# Minibinder design against a Bacteroidota RidA family protein

Target, a RidA family protein from Bacteroidota: MDANGQPSSADMRTQLLLTINNLEELIKSAGYDCKGIVRLNVYTTSVQDFFSTCMEVYQDFLHKHGIKQATPLLEVKGLFATLTVELEATVVR

Starting minibinder: SPERERQININLSEVDGRLFLRIRDGAIDSPRLLEAAARAVRDAAAVFRERLRRGETSLRVYLQLTVVGDVIIVRRTLDDGTVEEVRIPN

Predicted starting complex, target first:
Amino acid sequence: MDANGQPSSADMRTQLLLTINNLEELIKSAGYDCKGIVRLNVYTTSVQDFFSTCMEVYQDFLHKHGIKQATPLLEVKGLFATLTVELEATVVR
Amino acid sequence: SPERERQININLSEVDGRLFLRIRDGAIDSPRLLEAAARAVRDAAAVFRERLRRGETSLRVYLQLTVVGDVIIVRRTLDDGTVEEVRIPN
């Protein structure tokens, strides 16, 4: 892959790992459990890069918590600063 | 605002006795920011628990954490329109 032909996706997987860990902590702090996730939106600046670099990490997260609900993957033009991925979870109890 | 402000948005709501938590995040990049967010969420959940015990319904709390330089601003908006802010060292 040459330096001119591809957008850099080197950090997207790392961003996803961090966001997952933070989300787990925040859900727990609220007194909820990730098994209660009924909707999980993924916002990404590149669906192609997400499939290429993030699917194993993302699927492991879903499997770990038994998340079987709809998990939309949404491509957006941009996110905060240099972010390439964000998560939005809706959790019930 | 744009690149100089990092925002984390968390909503707690109640519908028909059921508690909903909505968190959107990608911007937490430090243990201090995570700790501040976790405390804010825990405090908001306690408010919801107490108000539900009193028989209140249709409850909503919006949390916004904003990082400006070396300060974390925690803003909590209640469903009566009350806004509370605290500033925490980052």

All structures and outcomes here are computed predictions, and none is a laboratory measurement.

Round 1. The binder receives E3D+I23Q+L34F. E3 has no lasting target contact; I23, on strand 2, lies against target L23 and L26 and pairs backbones with A89; L34, on helix 1, touches target N22, E25 and L26. The variant ranks worse than the start, which remains the working design. The binder repositions, Q23 keeps only target L26, and F34 loses target E25. A polar amide probably suits this leucine patch poorly, though its effect is not isolated.

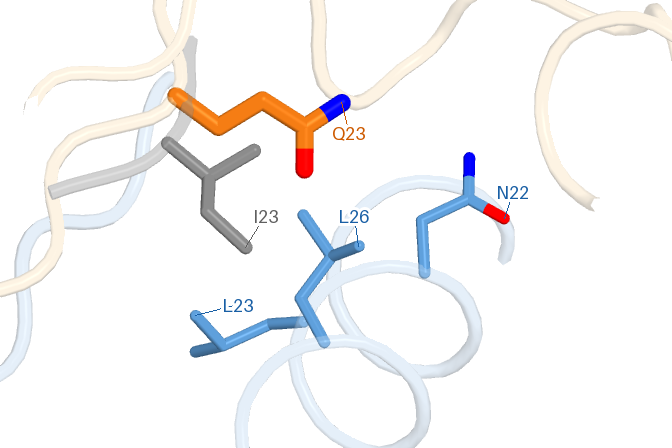
I23Q near target N22, L23 and L26, with the old binder overlaid on the new pose, the old side chain gray, the new one orange and target residues blue. Each close-up shows one of several predicted models, with close polar atoms joined by dashes; the description keeps to bonds found in a majority of the models.

Round 2. In F20Y+A27M, binder F20 on strand 2 rests against target V92, and loop residue A27 against target F80. The pair is predicted to be beneficial and joins the working design. Both new residues keep the same partners. Methionine may offer the aromatic ring more nonpolar surface, but the contacts do not show which substitution matters.

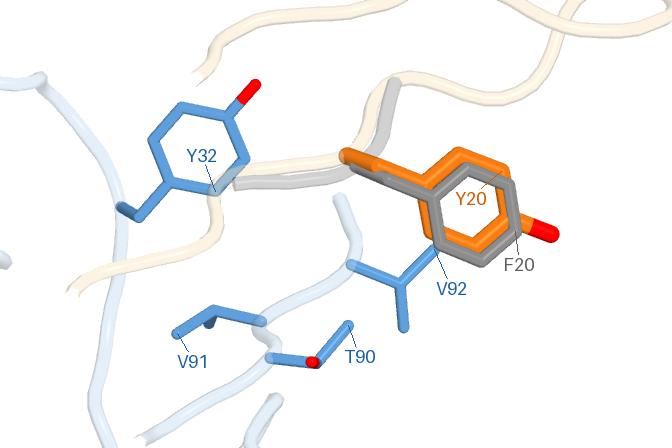
F20Y with target Y32, T90, V91 and V92.

Round 3. Next comes E5L+I23T+L34F. Binder E5 grazes target F80, I23 contacts target L23, L26 and I27 while pairing with A89, and L34 meets target N22, E25 and L26. The calculation strongly disfavors the combination, and it is dropped. L5 settles against target F80 and F34 keeps the old partners, but T23 only skims target L26 and L87 and loses the backbone bond. Leaving this nonpolar patch uncovered is the likeliest cost.

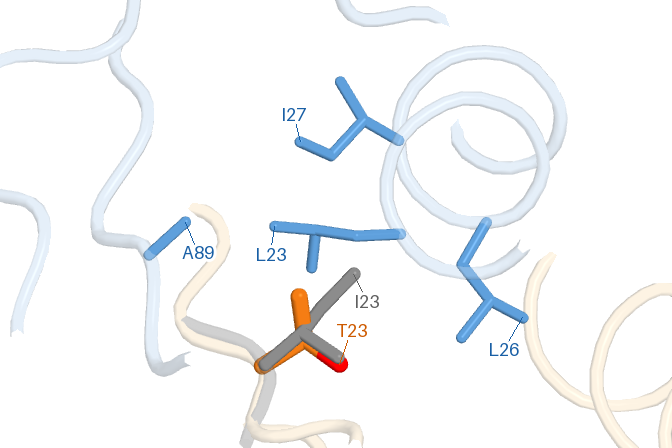
I23T with target L23, L26, I27 and A89.

Round 4. E3M+R22G changes binder E3, which has no stable partner, and R22, which lies along target E88. It underperforms in silico and is not kept. G22 hardly reaches target L87 and E88, the binder sits differently, and its L19 loses a backbone bond to target R93. With M3 making no lasting contact, the flexible glycine is the likelier cause, as it may loosen the paired strand.

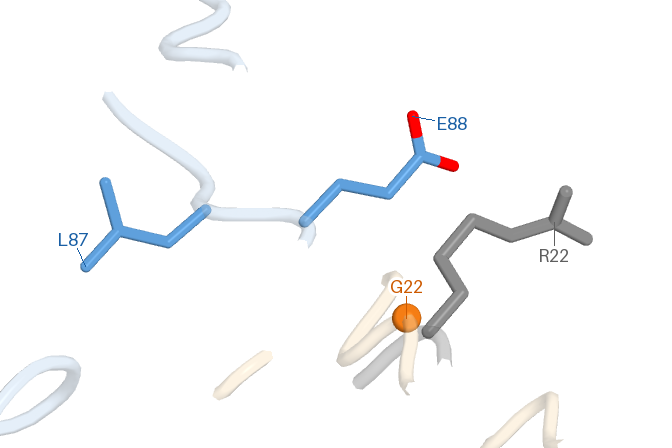
R22G near target L87 and E88, with the old binder overlaid on the new pose.

Round 5. The substitutions are E3R+R24W+D29P. Binder R24 contacts target Y43 and E88 and forms a salt bridge with E86, D29 brushes target G5, Q6, P7 and L18, and E3 has no regular partner. The design ranks far worse and is discarded. W24 only grazes target L83 and E86, R3 and P29 hold no contact, and the binder moves. Losing a positive charge beside the glutamates plausibly hurts, although proline could also strain the loop.

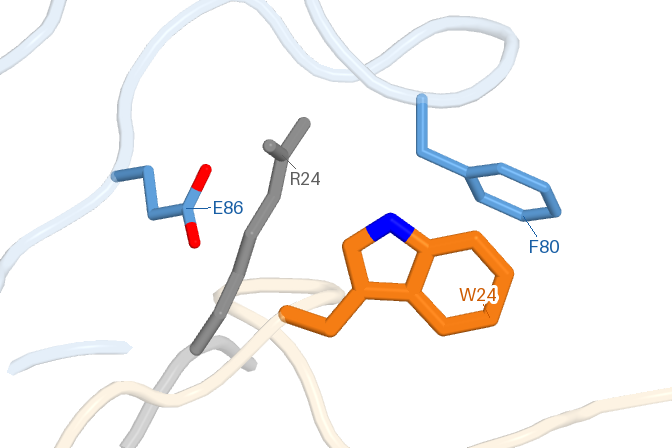
R24W near target F80 and E86, with the old binder overlaid on the new pose.

Round 6. E5R reverses the charge of a binder strand 1 residue that just reaches target F80. It is predicted to be neutral and is not adopted. R5 makes the same glancing contact, so charge seems to matter little here.

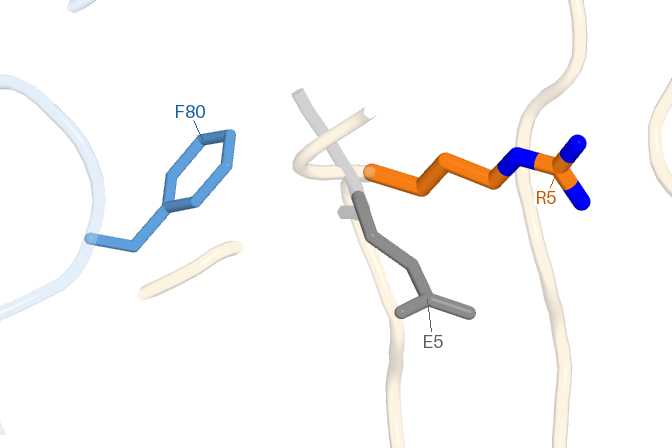
E5R with target F80.

Round 7. I23V+A38L shortens binder I23, which covers target L23, L26 and I27, and enlarges A38 on helix 1, which lightly contacts target E25, L26 and S29. The pair is predicted to be deleterious and is left out. V23 keeps its backbone bond but loses target I27. L38 presses against target E25 and L26 and gains a backbone hydrogen bond to S29, while binder L34 loses E25 and L26. Thinner coverage of the patch, crowding by the new leucine, or both could be responsible.

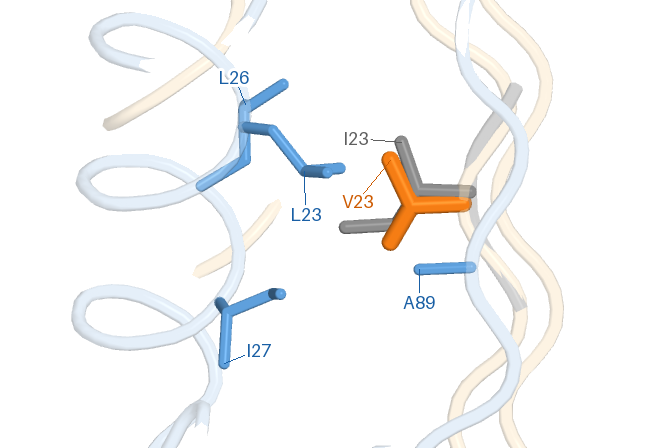
I23V with target L23, L26, I27 and A89.

Round 8. A37V enlarges a binder helix residue at the fringe of target L26. The ranking is essentially unchanged, so alanine stays. V37 makes fuller contact with that leucine, but more nonpolar surface here apparently adds little.

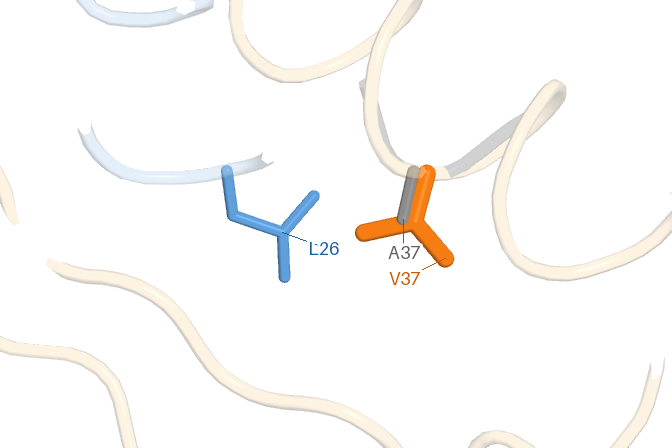
A37V with target L26.

Round 9. Of the binder residues in R6Y+Q7E+V67I, only R6 has a persistent partner, target F80. The variant outperforms the working design in silico and replaces it. None of the new side chains holds a target contact. Elsewhere, binder L12 gains target Y32, D25 hydrogen-bonds to target N22, and M27 trades target F80 for L18, while I23 loses target L23. An indirect adjustment is possible, but the contacts give no clear explanation.

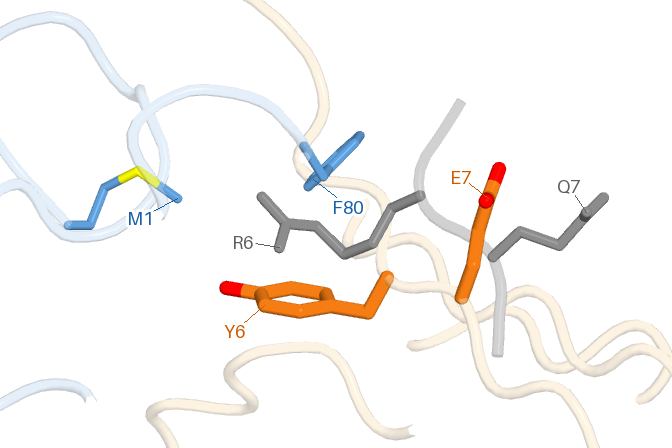
R6Y and Q7E with target M1 and F80.

Round 10. I23S+D25I alters binder strand 2, where I23 touches target L26 and D25 hydrogen-bonds to target N22; their backbones pair with target A89 and L87. The calculation shows no real preference, and the working design stands. Both backbone pairings survive. S23 loses the side-chain contact, while I25 spreads across target N22, L23 and L26. The new isoleucine may compensate for the one removed by covering the same patch.

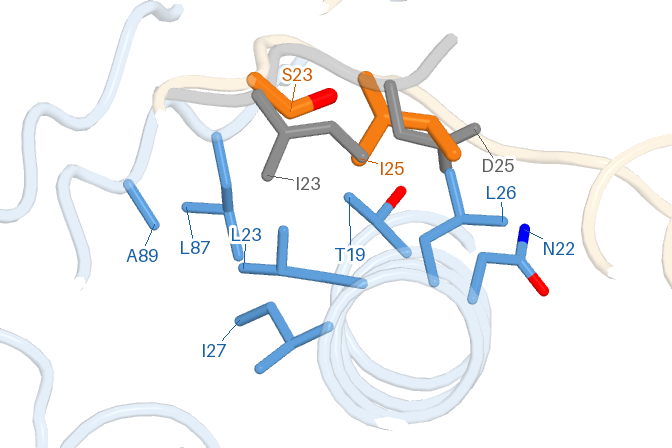
D25I and I23S with target T19, N22, L23, L26, I27, L87 and A89.

Round 11. V41D puts a charge on binder helix 1, where valine sits against target L26, S29 and A30. It ranks worse, and valine is retained. D41 still meets target L26 and A30 but loses S29, and binder M27 loses target L18. A carboxylate is probably costly to shield from water against this largely nonpolar surface.

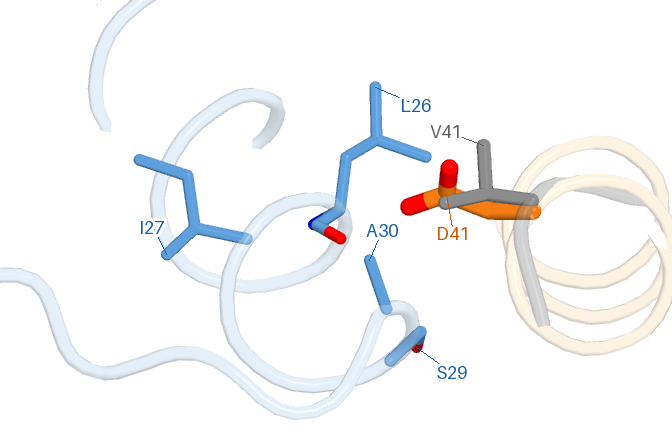
V41D with target L26, I27, S29 and A30.

Round 12. In E5P+A38R, binder E5 skims target F80 and A38 skims target E25, L26 and S29. The result is predicted to be neutral and is not carried forward. P5 stays peripheral, and R38 forms a salt bridge with target E25. Binder L34 loses target E25 and L26, as it did with A38L, and D25 loses its hydrogen bond to target N22, so gains and losses may cancel.

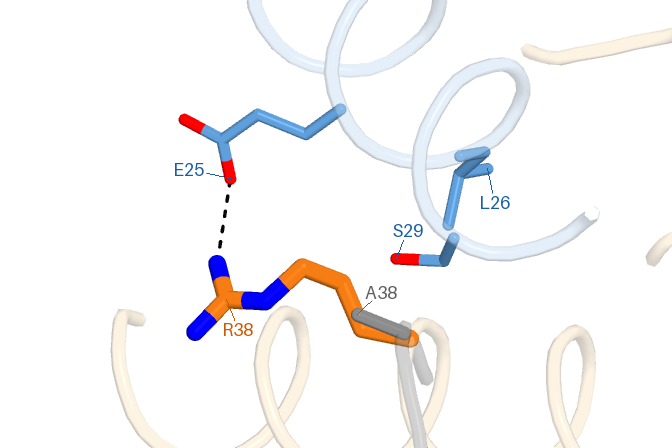
A38R with target E25, L26 and S29.

Round 13. D25V replaces the binder aspartate that hydrogen-bonds to target N22 and pairs backbones with target L87. The calculation favors it, and it enters the working design. V25 keeps the pairing and exchanges target N22 for L23, while binder E5 and E7 gain target F80 and I8 gains target L26. Valine suits a strand, and covering the leucine seems worth more than the polar bond, consistent with the compensation suggested in round 10.

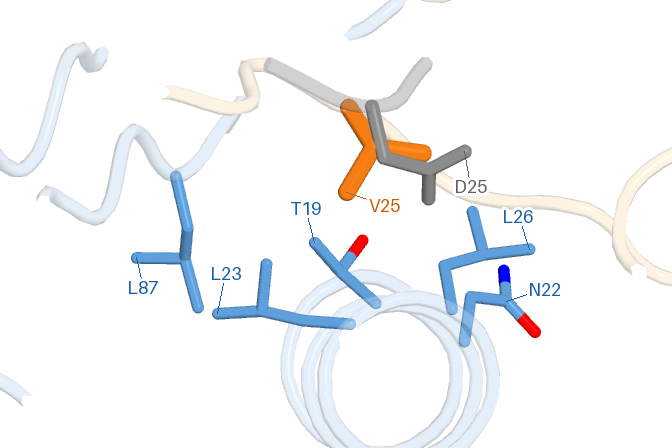
D25V with target T19, N22, L23, L26 and L87.

Round 14. G26R+D29F changes the binder loop, where the G26 backbone hydrogen-bonds to target N22 and D29 grazes target L18. The variant performs about equally in silico and is set aside. R26 reaches target F80, L83 and E86, and F29 meets target P7. These gains may be offset by loss of the N22 bond and of the strand 1 contacts that came with D25V.

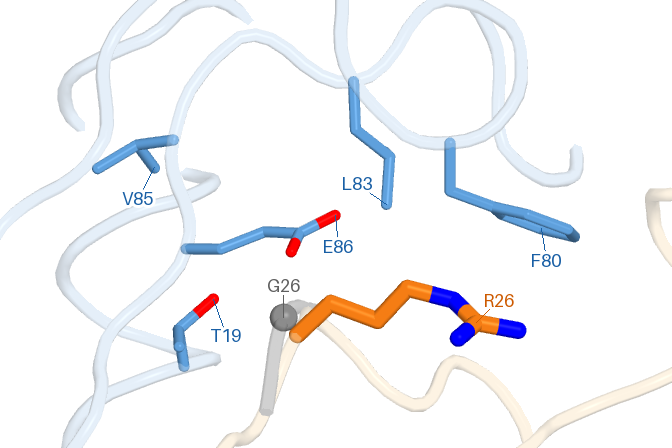
G26R with target T19, F80, L83, V85 and E86.

Round 15. Y20F+R42K removes the hydroxyl from binder Y20, beside target V92, and swaps R42, which brushes target S29. The ranking holds level, and neither is kept. Both residues retain their contacts, suggesting that the hydroxyl is dispensable. This hints, without proving it, that A27M mattered more in round 2.

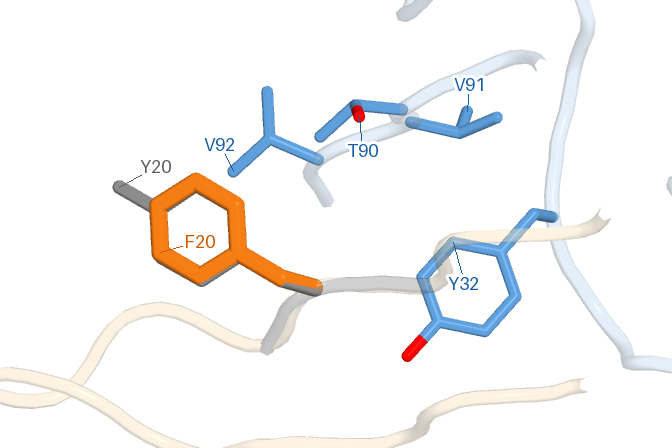
Y20F with target Y32, T90, V91 and V92.

Round 16. R42E+P89E adds acidic residues at binder R42, marginally in contact with target S29, and P89, which has no lasting partner. The predicted effect is neutral, leaving the working design as it is. E42 still only brushes target S29 and E89 finds no partner, so both sites appear too peripheral for charge to matter much.

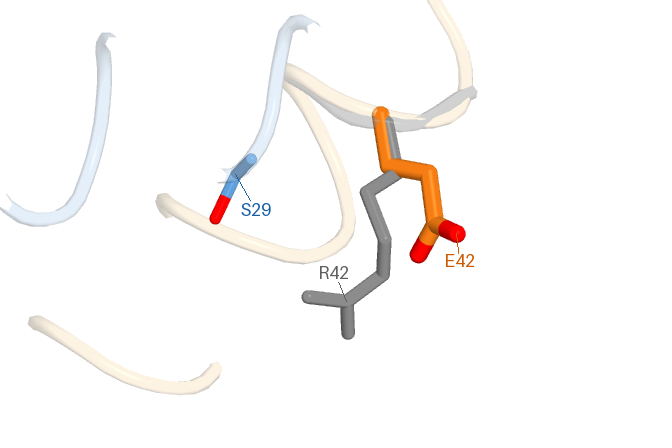
R42E with target S29.

The best design is the one from round 13, carrying R6Y+Q7E+F20Y+D25V+A27M+V67I. It ranks far better than the start, and its interface is predicted with confidence.

Final sequence: SPEREYEININLSEVDGRLYLRIRVGMIDSPRLLEAAARAVRDAAAVFRERLRRGETSLRVYLQLTIVGDVIIVRRTLDDGTVEEVRIPN

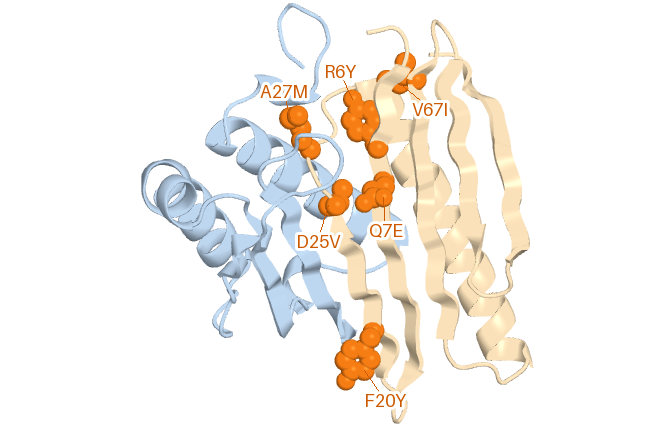
The final complex, with the target pale blue, the binder pale orange and side chains that differ from the start as orange spheres.

The predictions favor a binder strand that pairs with the target's, joining the backbones of binder 19, 21, 23 and 25 to target R93, V91, A89 and L87. One face should be nonpolar: L21 against target I27, A30, Y32 and V91, and branched side chains at 23 and 25 over target L26 and L23. On the other face, arginines at 22 and 24 suit target E88 and E86, and either phenylalanine or tyrosine at 20 serves for target V92. Binder L34, V41 and A45 add nonpolar cover along the target helix, and M27 reaches target Q15, L18 and L83.

The calculations argue against aspartate at binder 25 or 41. Evidence from combined substitutions also cautions against glycine at 22, tryptophan at 24, and a smaller or polar residue at 23 unless 25 covers the patch. Extra bulk at 37 or 38 and charge reversal at 5 or 42 bring no predicted benefit in the variants tried.